# Fitting a helical minibinder to an FHA domain

How does a helix grip a surface that is part greasy strand and part polar loop? Our target, an FHA domain containing protein, offers valine and leucine side chains beside loops rich in serine, threonine and asparagine. A binder has to cover the former while replacing the hydrogen bonds that the latter make with water.

Target sequence: MNTTTWDDISDTTQPMRYTLALSDGQRYALTTPTLIGRNPQRDSGEESFTRIVIRDPDRTVSKTHLLIAVDSAGPYVVDRHSTNGTVVTLPDHQQILCGPGQRVRFSPGTTILFGQFTLTVELHR

Starting minibinder, 79 residues: NLASESEVRARALLLIYRARRFAEDGEDKEQLVRLFESYIERVGPELAEQRDLAEAILDAIKAGEDFEPYADELERLTQ

Backbone model:
Amino acid sequence: MNTTTWDDISDTTQPMRYTLALSDGQRYALTTPTLIGRNPQRDSGEESFTRIVIRDPDRTVSKTHLLIAVDSAGPYVVDRHSTNGTVVTLPDHQQILCGPGQRVRFSPGTTILFGQFTLTVELHR
Amino acid sequence: NLASESEVRARALLLIYRARRFAEDGEDKEQLVRLFESYIERVGPELAEQRDLAEAILDAIKAGEDFEPYADELERLTQ
């Protein structure tokens, strides 16, 4: 059993890995809980969280807009009480307006809209 | 200039959300206006109904008038 190499997603011995591809050209592997915003602020207990900073002069993105993480049930996004909201578009075209504090589940191929920016969730190989 | 119908629908949902939040808290009207103006400029002529509804919502907000009939119709078109 090889737990260090991915070559087929049907192999359940390794966790799924995801890449966040942002509309401003930034790309990140989703390896730790990740805050996204104009100036994301870590709360108590979030000292290890990754911060993705969005350059947004029009201020359509909140300082701390959303959190993306992975738990035992898979990847999720949480709107952090943003002013302009967060919409998840799933690969089957279902669209979910994120409620405050709600963990919204998604799968590879999902697009997340926040302010004037988007990110696409890709399966990392 | 919008890449897909799916993006147009997602952005319409955000506009409706933002308008309703403004009706509740009255905060940051200037940012709301910019958000609506960006949508209106990006929705092409083939989607004129969606653009006209977004413009009607914005106009109602600026006038202090009820935007919900326009928001309900826009939401229905995006479902």
């Amino acid at each position: 059993m090889n737990t260090t190499t991915w070559d087929d997603i049907s192999d359940t011995t390794q966790p799924m890995r995801y890449t966040l591809a942002l509309s401003d050209g930034q790309r990140y592997a989703l390896t730790t809980p990740t805050l996204i915003g104009r100036n994301p602020q870590r709360d108590s207990g979030e000292e290890s969280f990754t911060r993705i900073v969005i350059r947004d002069p029009d201020r359509t993105v909140s300082k701390t807009h959303l959190l993306i993480a992975v738990d035992s049930a898979g990847p999720y996004v949480v709107d952090r009480h943003s002013t302009n909201g967060t919409v998840v578009t799933l690969p089957d075209h279902q669209q979910i307006l994120c409620g405050p504090g709600q963990r919204v589940r998604f799968s590879p191929g999902t697009t997340i809209l926040f302010g004037q920016f988007t990110l696409t969730v890709e399966l990392h190989r | 200039n919008l890449a897909s119908e799916s993006e147009v629908r997602a952005r319409a949902l955000l506009l409706i959300y933002r308008a309703r939040r403004f009706a509740e808290d009255g905060e940051d009207k200037e940012q709301l206006v910019r958000l609506f103006e960006s949508y209106i400029e990006r929705v092409g002529p083939e989607l004129a109904e969606q653009r006209d509804l977004a413009e009607a919502i914005l106009d109602a907000i600026k006038a202090g008038e009820d935007f919900e009939p326009y928001a309900d119709e826009l939401e229905r078109l995006t479902q």

Every complex here is a computed model, and every binding outcome is a prediction rather than a measurement.

The binder's first helix runs from the target's strands, around Val87, Gln95 and Leu113, to the loop spanning Ser82 to Gly85. Its second helix reaches target Arg59 and Asn84. Each variant makes substitutions in the template, the best binder so far.

1. After p.Arg18Leu, the binder is predicted to lose affinity relative to the template. Arg18, in the first helix, lies against target Thr83 and Asn84 and hydrogen-bonds to the latter. Leucine still touches Asn84, but its side chain cannot make that bond, a likely reason for the loss, although neighboring contacts also shift. Arginine stays.

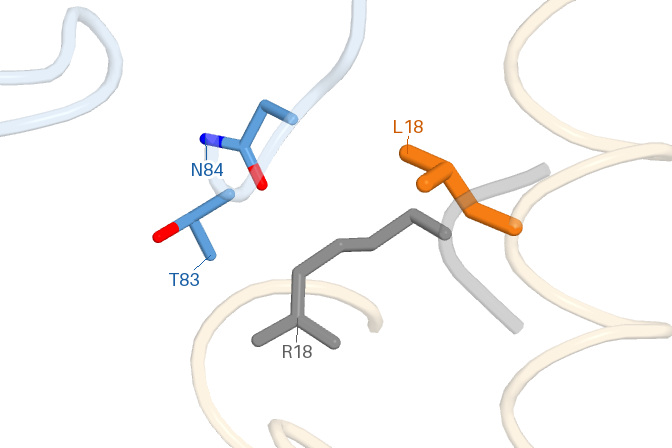
p.Arg18Leu, with the old side chain gray, the new one orange, and target Thr83 and Asn84 blue. In every panel, a dashed line is a polar contact in that particular model; the description keeps to bonds found in a majority of the models.

2. For predicted binding, p.Ala10His with p.Gln31Phe is severely detrimental. Ala10, in the first helix, grazes the target's strands, while Gln31, in the second, hydrogen-bonds to target Asn84 and the Arg59 backbone. Histidine adds bulk and phenylalanine removes a polar group, but the variant cannot be placed reliably, and either could be responsible. Both are dropped.

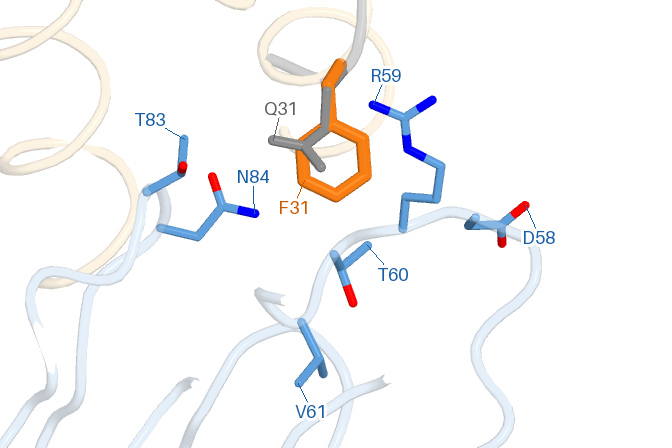
p.Gln31Phe laid onto the template's pose, near target Arg59, Thr60 and Asn84.

3. Variant p.Arg18Trp is predicted to be strongly affinity-lowering. No dependable binding arrangement emerges. Plausibly, a broad, rigid ring cannot reproduce the way slender arginine reaches target Asn84 with a polar tip. The template stands.

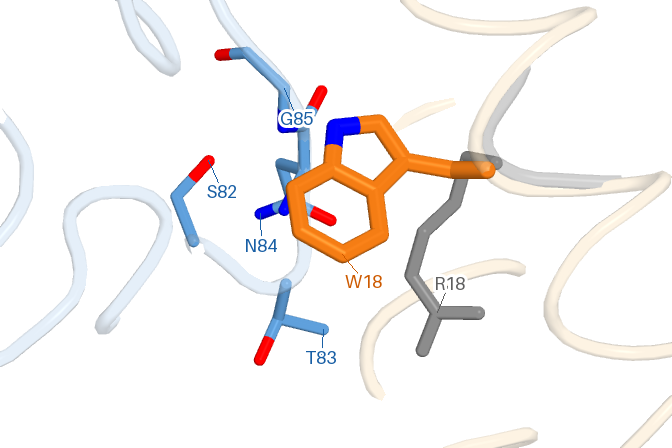
p.Arg18Trp overlaid on the template's pose, beside target Ser82 through Gly85.

4. With p.Ser6Ala, the binder is expected to match the template's affinity. Position 6, early in the first helix, bonds to target Gln95 through its backbone, which alanine does too, so the serine hydroxyl appears dispensable. Binder Arg9 adds a hydrogen bond to the target's His93 backbone without evident benefit, and the substitution is not kept.

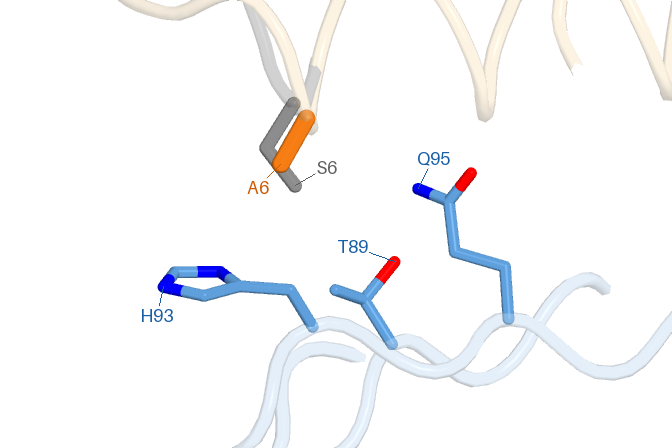
p.Ser6Ala with target Thr89, His93 and Gln95.

5. As far as modeled binding goes, p.Tyr17Thr with p.Gln31Glu is highly detrimental. In the template, Tyr17 of the first helix covers target Asn84, Gly85 and Leu97. Threonine has less reach, and glutamate lacks the amide with which Gln31 can donate a hydrogen bond to the target's Arg59 backbone. Without a trustworthy complex, these remain guesses. Neither is retained.

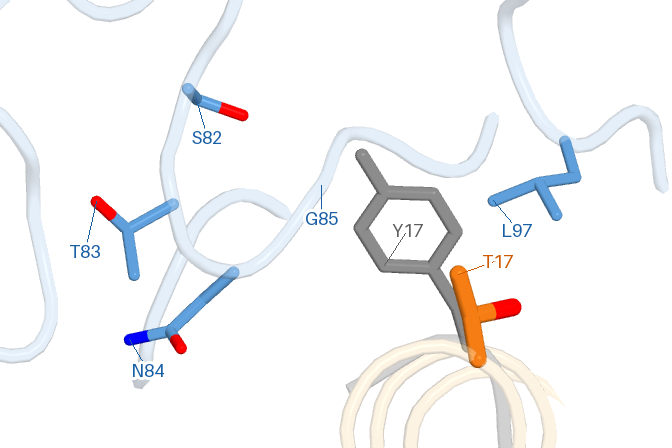
p.Tyr17Thr near target Asn84, Gly85 and Leu97.

6. The pairing of p.Ala10His and p.Leu13Lys is computed to be sharply affinity-lowering. Both original side chains face target Val87 from the first helix, with Leu13 resting on it. Bulk or charge could disrupt this nonpolar patch, but the variant's placement is uncertain and the effects cannot be separated. The template is unchanged.

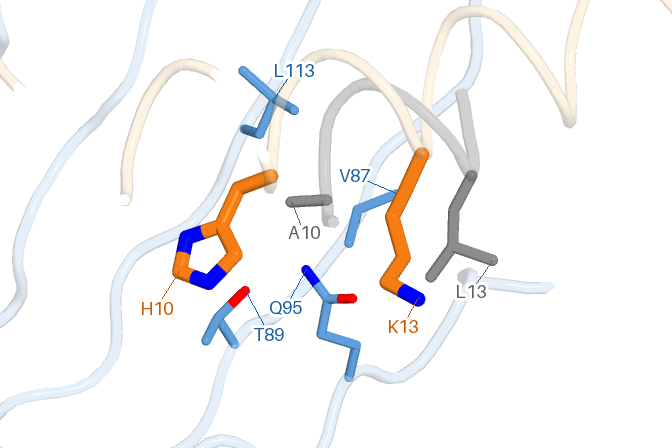
p.Ala10His and p.Leu13Lys with target Val87, Thr89, Gln95 and Leu113.

7. After p.Tyr17Leu, predicted affinity is on a par with the template. Leucine only skims the target residues that tyrosine covers, while binder Arg21 and Gln31 gain hydrogen bonds to the backbones of target Thr83 and Asp58, respectively. These may compensate, or the ring may contribute little. Tyrosine remains.

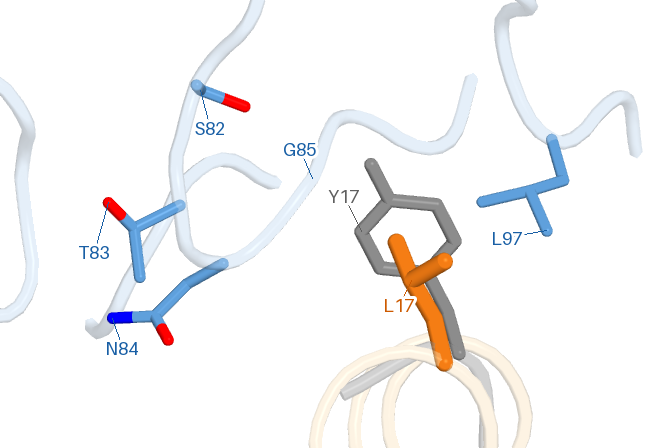
p.Tyr17Leu beside target Asn84, Gly85 and Leu97.

8. For computed binding, p.Ala10Leu is very damaging. Alanine's methyl group sits close to target Val87, Thr89, Gln95 and Leu113, and with leucine there the binder finds no convincing fit. Leucine is nonpolar too, so size is the likely problem, which could also explain both histidine variants. Alanine stays.

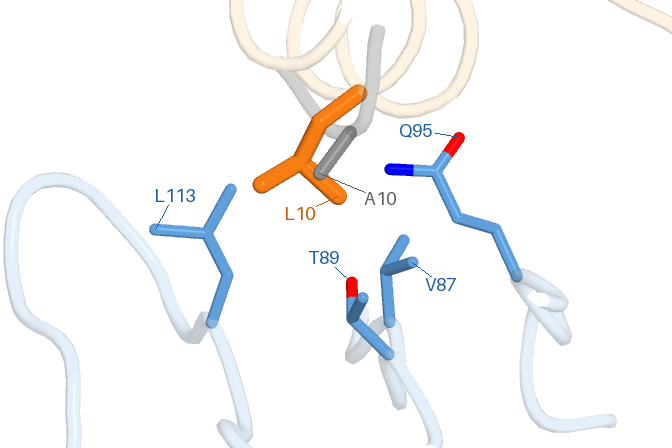
p.Ala10Leu among target Val87, Thr89, Gln95 and Leu113.

9. Variant p.Leu14Ala is predicted to be affinity-enhancing. Leu14, midway along the first helix, presses against target Gly85, Thr86, Val87 and Leu113, whereas alanine only brushes Asn84, Val87 and Leu113. Lost contact does not itself explain a gain. Perhaps the smaller residue lets the helices settle more comfortably, consistent with a new hydrogen bond from binder Gln31 to the target's Asp58 backbone. This becomes the template.

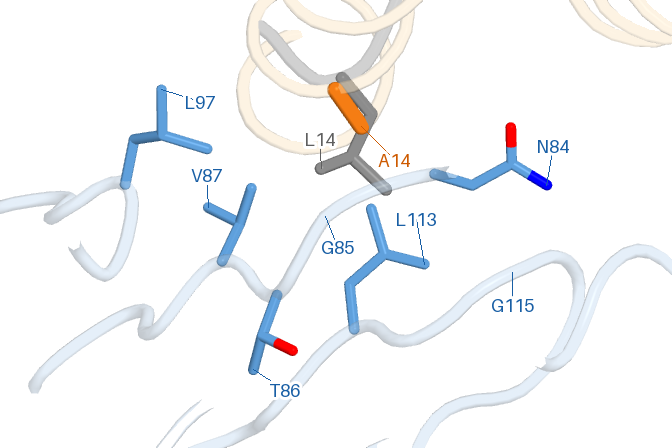
p.Leu14Ala with target Asn84 through Val87 and Leu113.

10. After p.Ser6Asp, the binder is expected to gain affinity over the template. Aspartate preserves the backbone bond to target Gln95, adds contact with Thr89 and His93, and hydrogen-bonds to that histidine. A carboxylate is a good acceptor, which may explain why it helps where alanine does not. Binder Ala10 also settles against target Val87. The substitution is carried forward.

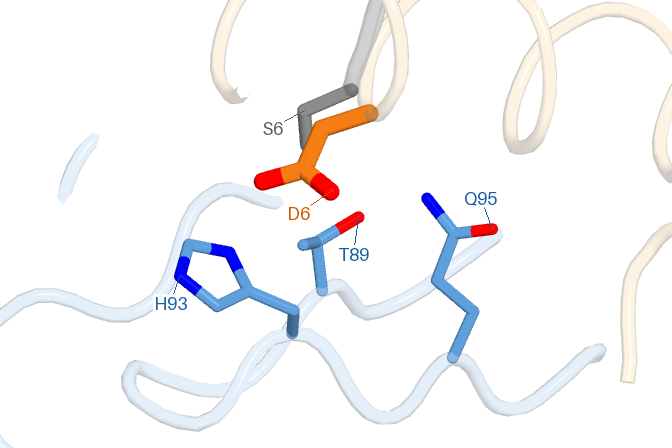
p.Ser6Asp beside target Thr89, His93 and Gln95.

11. As far as predicted binding goes, p.Arg21Lys is neutral. Late in the first helix, Arg21 touches target Thr83 and hydrogen-bonds to the Ser82 backbone. Lysine keeps the contact and the positive charge but loses the bond, suggesting that this bond is worth little. The template keeps arginine.

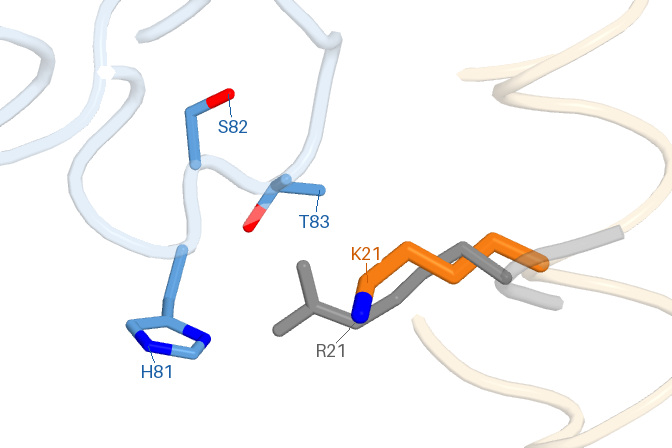
p.Arg21Lys near target His81, Ser82 and Thr83.

12. Variant p.Arg18Lys is modeled as affinity-preserving. Lysine gives up target Thr83 but still touches and hydrogen-bonds to Asn84, which also gains a bond from binder Gln31. Set beside leucine and tryptophan, this suggests that position 18 needs a flexible, positively charged donor. Arginine is retained.

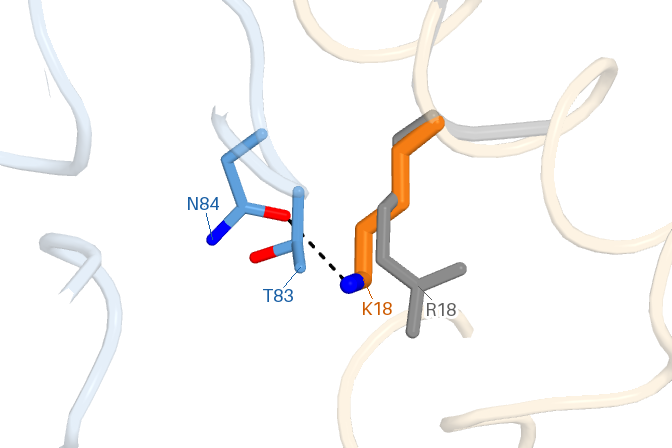
p.Arg18Lys with target Thr83 and Asn84.

13. With p.Arg11Phe and p.Leu47Asn, the binder shows a predicted gain in affinity. In the first helix, Arg11 meets target Leu113, while phenylalanine lies against both Leu113 and Gln116. Binder Glu7 and Ala10 gain contact with target Thr118 and Leu113, respectively. Binder Arg21 bonds to the target's Thr83 backbone, though Gln31 loses its bond to target Asp58. Position 47, in a loop, has no lasting target contact before or after. A ring on a nonpolar patch is a plausible explanation, but neither substitution is tested alone. Both enter the template.

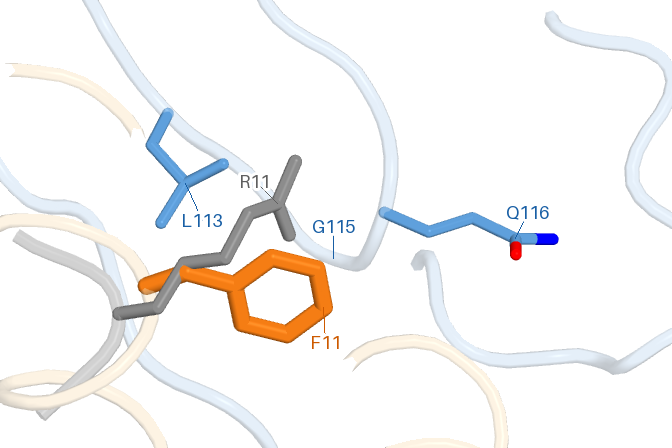
p.Arg11Phe near target Leu113, Gly115 and Gln116.

14. For modeled binding, p.Ala10Tyr is strongly detrimental. Ala10 now nestles against target Val87 and Leu113, and the tyrosine variant yields no credible complex. As with leucine, there is probably too little room between helix and strands. The substitution is discarded.

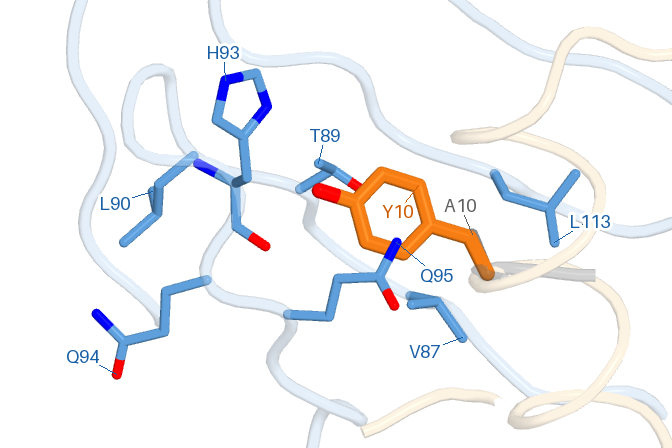
p.Ala10Tyr superimposed on the template's pose, near target Val87, Thr89, Gln95 and Leu113.

15. Variant p.Ser38Val is predicted to preserve affinity. Ser38, in the second helix, touches and hydrogen-bonds to target Gln116, and valine keeps only the contact. The bond may offer little advantage over bonding to water. Serine stays.

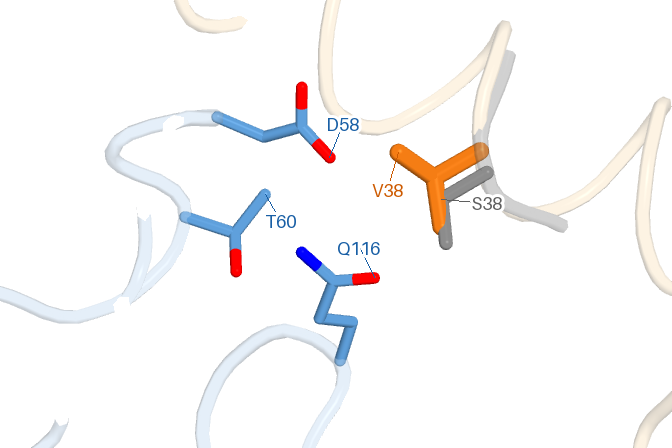
p.Ser38Val with target Asp58, Thr60 and Gln116.

16. After p.Glu24Ala and p.Arg76Ala, expected affinity is level with the template. These positions, in the first and fourth helices, make no persistent contact with the target in either form, which probably explains the indifference. Neither substitution is adopted.

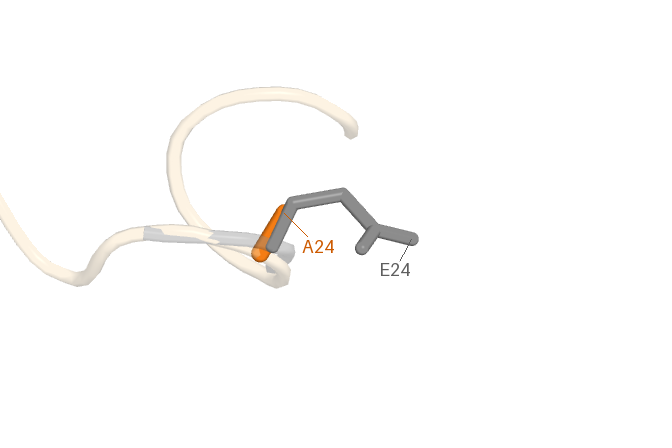
p.Glu24Ala, with no target residue close enough to draw.

17. As far as predicted binding goes, p.Asp6Thr with p.Leu35Thr is detrimental. Thr6 keeps contact with target Thr89 and the backbone bond to Gln95, but loses His93. In the second helix, Leu35 rests on target Thr60, Asn84 and Gly115, whereas threonine merely grazes Asn84. Binder Glu7 and Ala10 also lose strand contacts, and new interactions from binder Arg9 and Tyr17 apparently cannot compensate. Either substitution could cause the loss, and neither is kept.

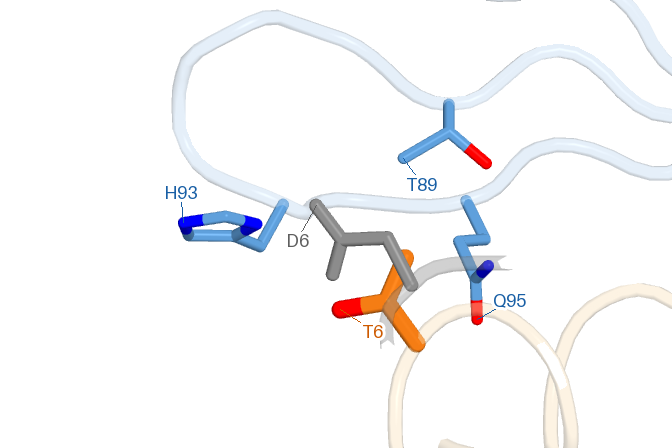
p.Asp6Thr beside target Thr89, His93 and Gln95.

The best design carries p.Ser6Asp, p.Arg11Phe, p.Leu14Ala and p.Leu47Asn. It is predicted to bind far better than the starting design, with a confidently modeled interface.

Final sequence: NLASEDEVRAFALALIYRARRFAEDGEDKEQLVRLFESYIERVGPENAEQRDLAEAILDAIKAGEDFEPYADELERLTQ

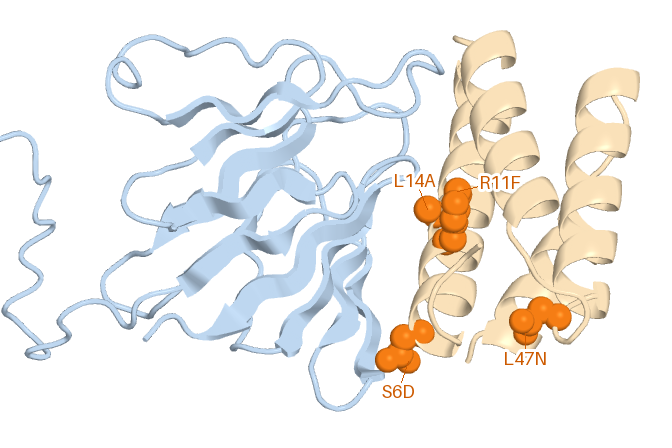
The final complex, with the target pale blue, the binder pale orange, and side chains that differ from the start as orange spheres.

Over the target's strands, the predictions favor small residues at binder positions 10 and 14, with larger nonpolar ones alongside: Leu13 on target Val87 and, less certainly, Phe11 on target Leu113. At position 6 they favor aspartate, which engages target His93.

Along the loops, they favor arginine or lysine at position 18 to bond with target Asn84. Binder Gln31 and Leu35 seem worth preserving, although neither is changed alone, and binder Arg34 and Arg42 extend the interface to target Asp58 and Gln116. Leucine at 17, lysine at 21 and valine at 38 are tolerated. The clearest things to avoid, by these predictions, are a hydrophobic side chain at 18 and anything bulky at 10.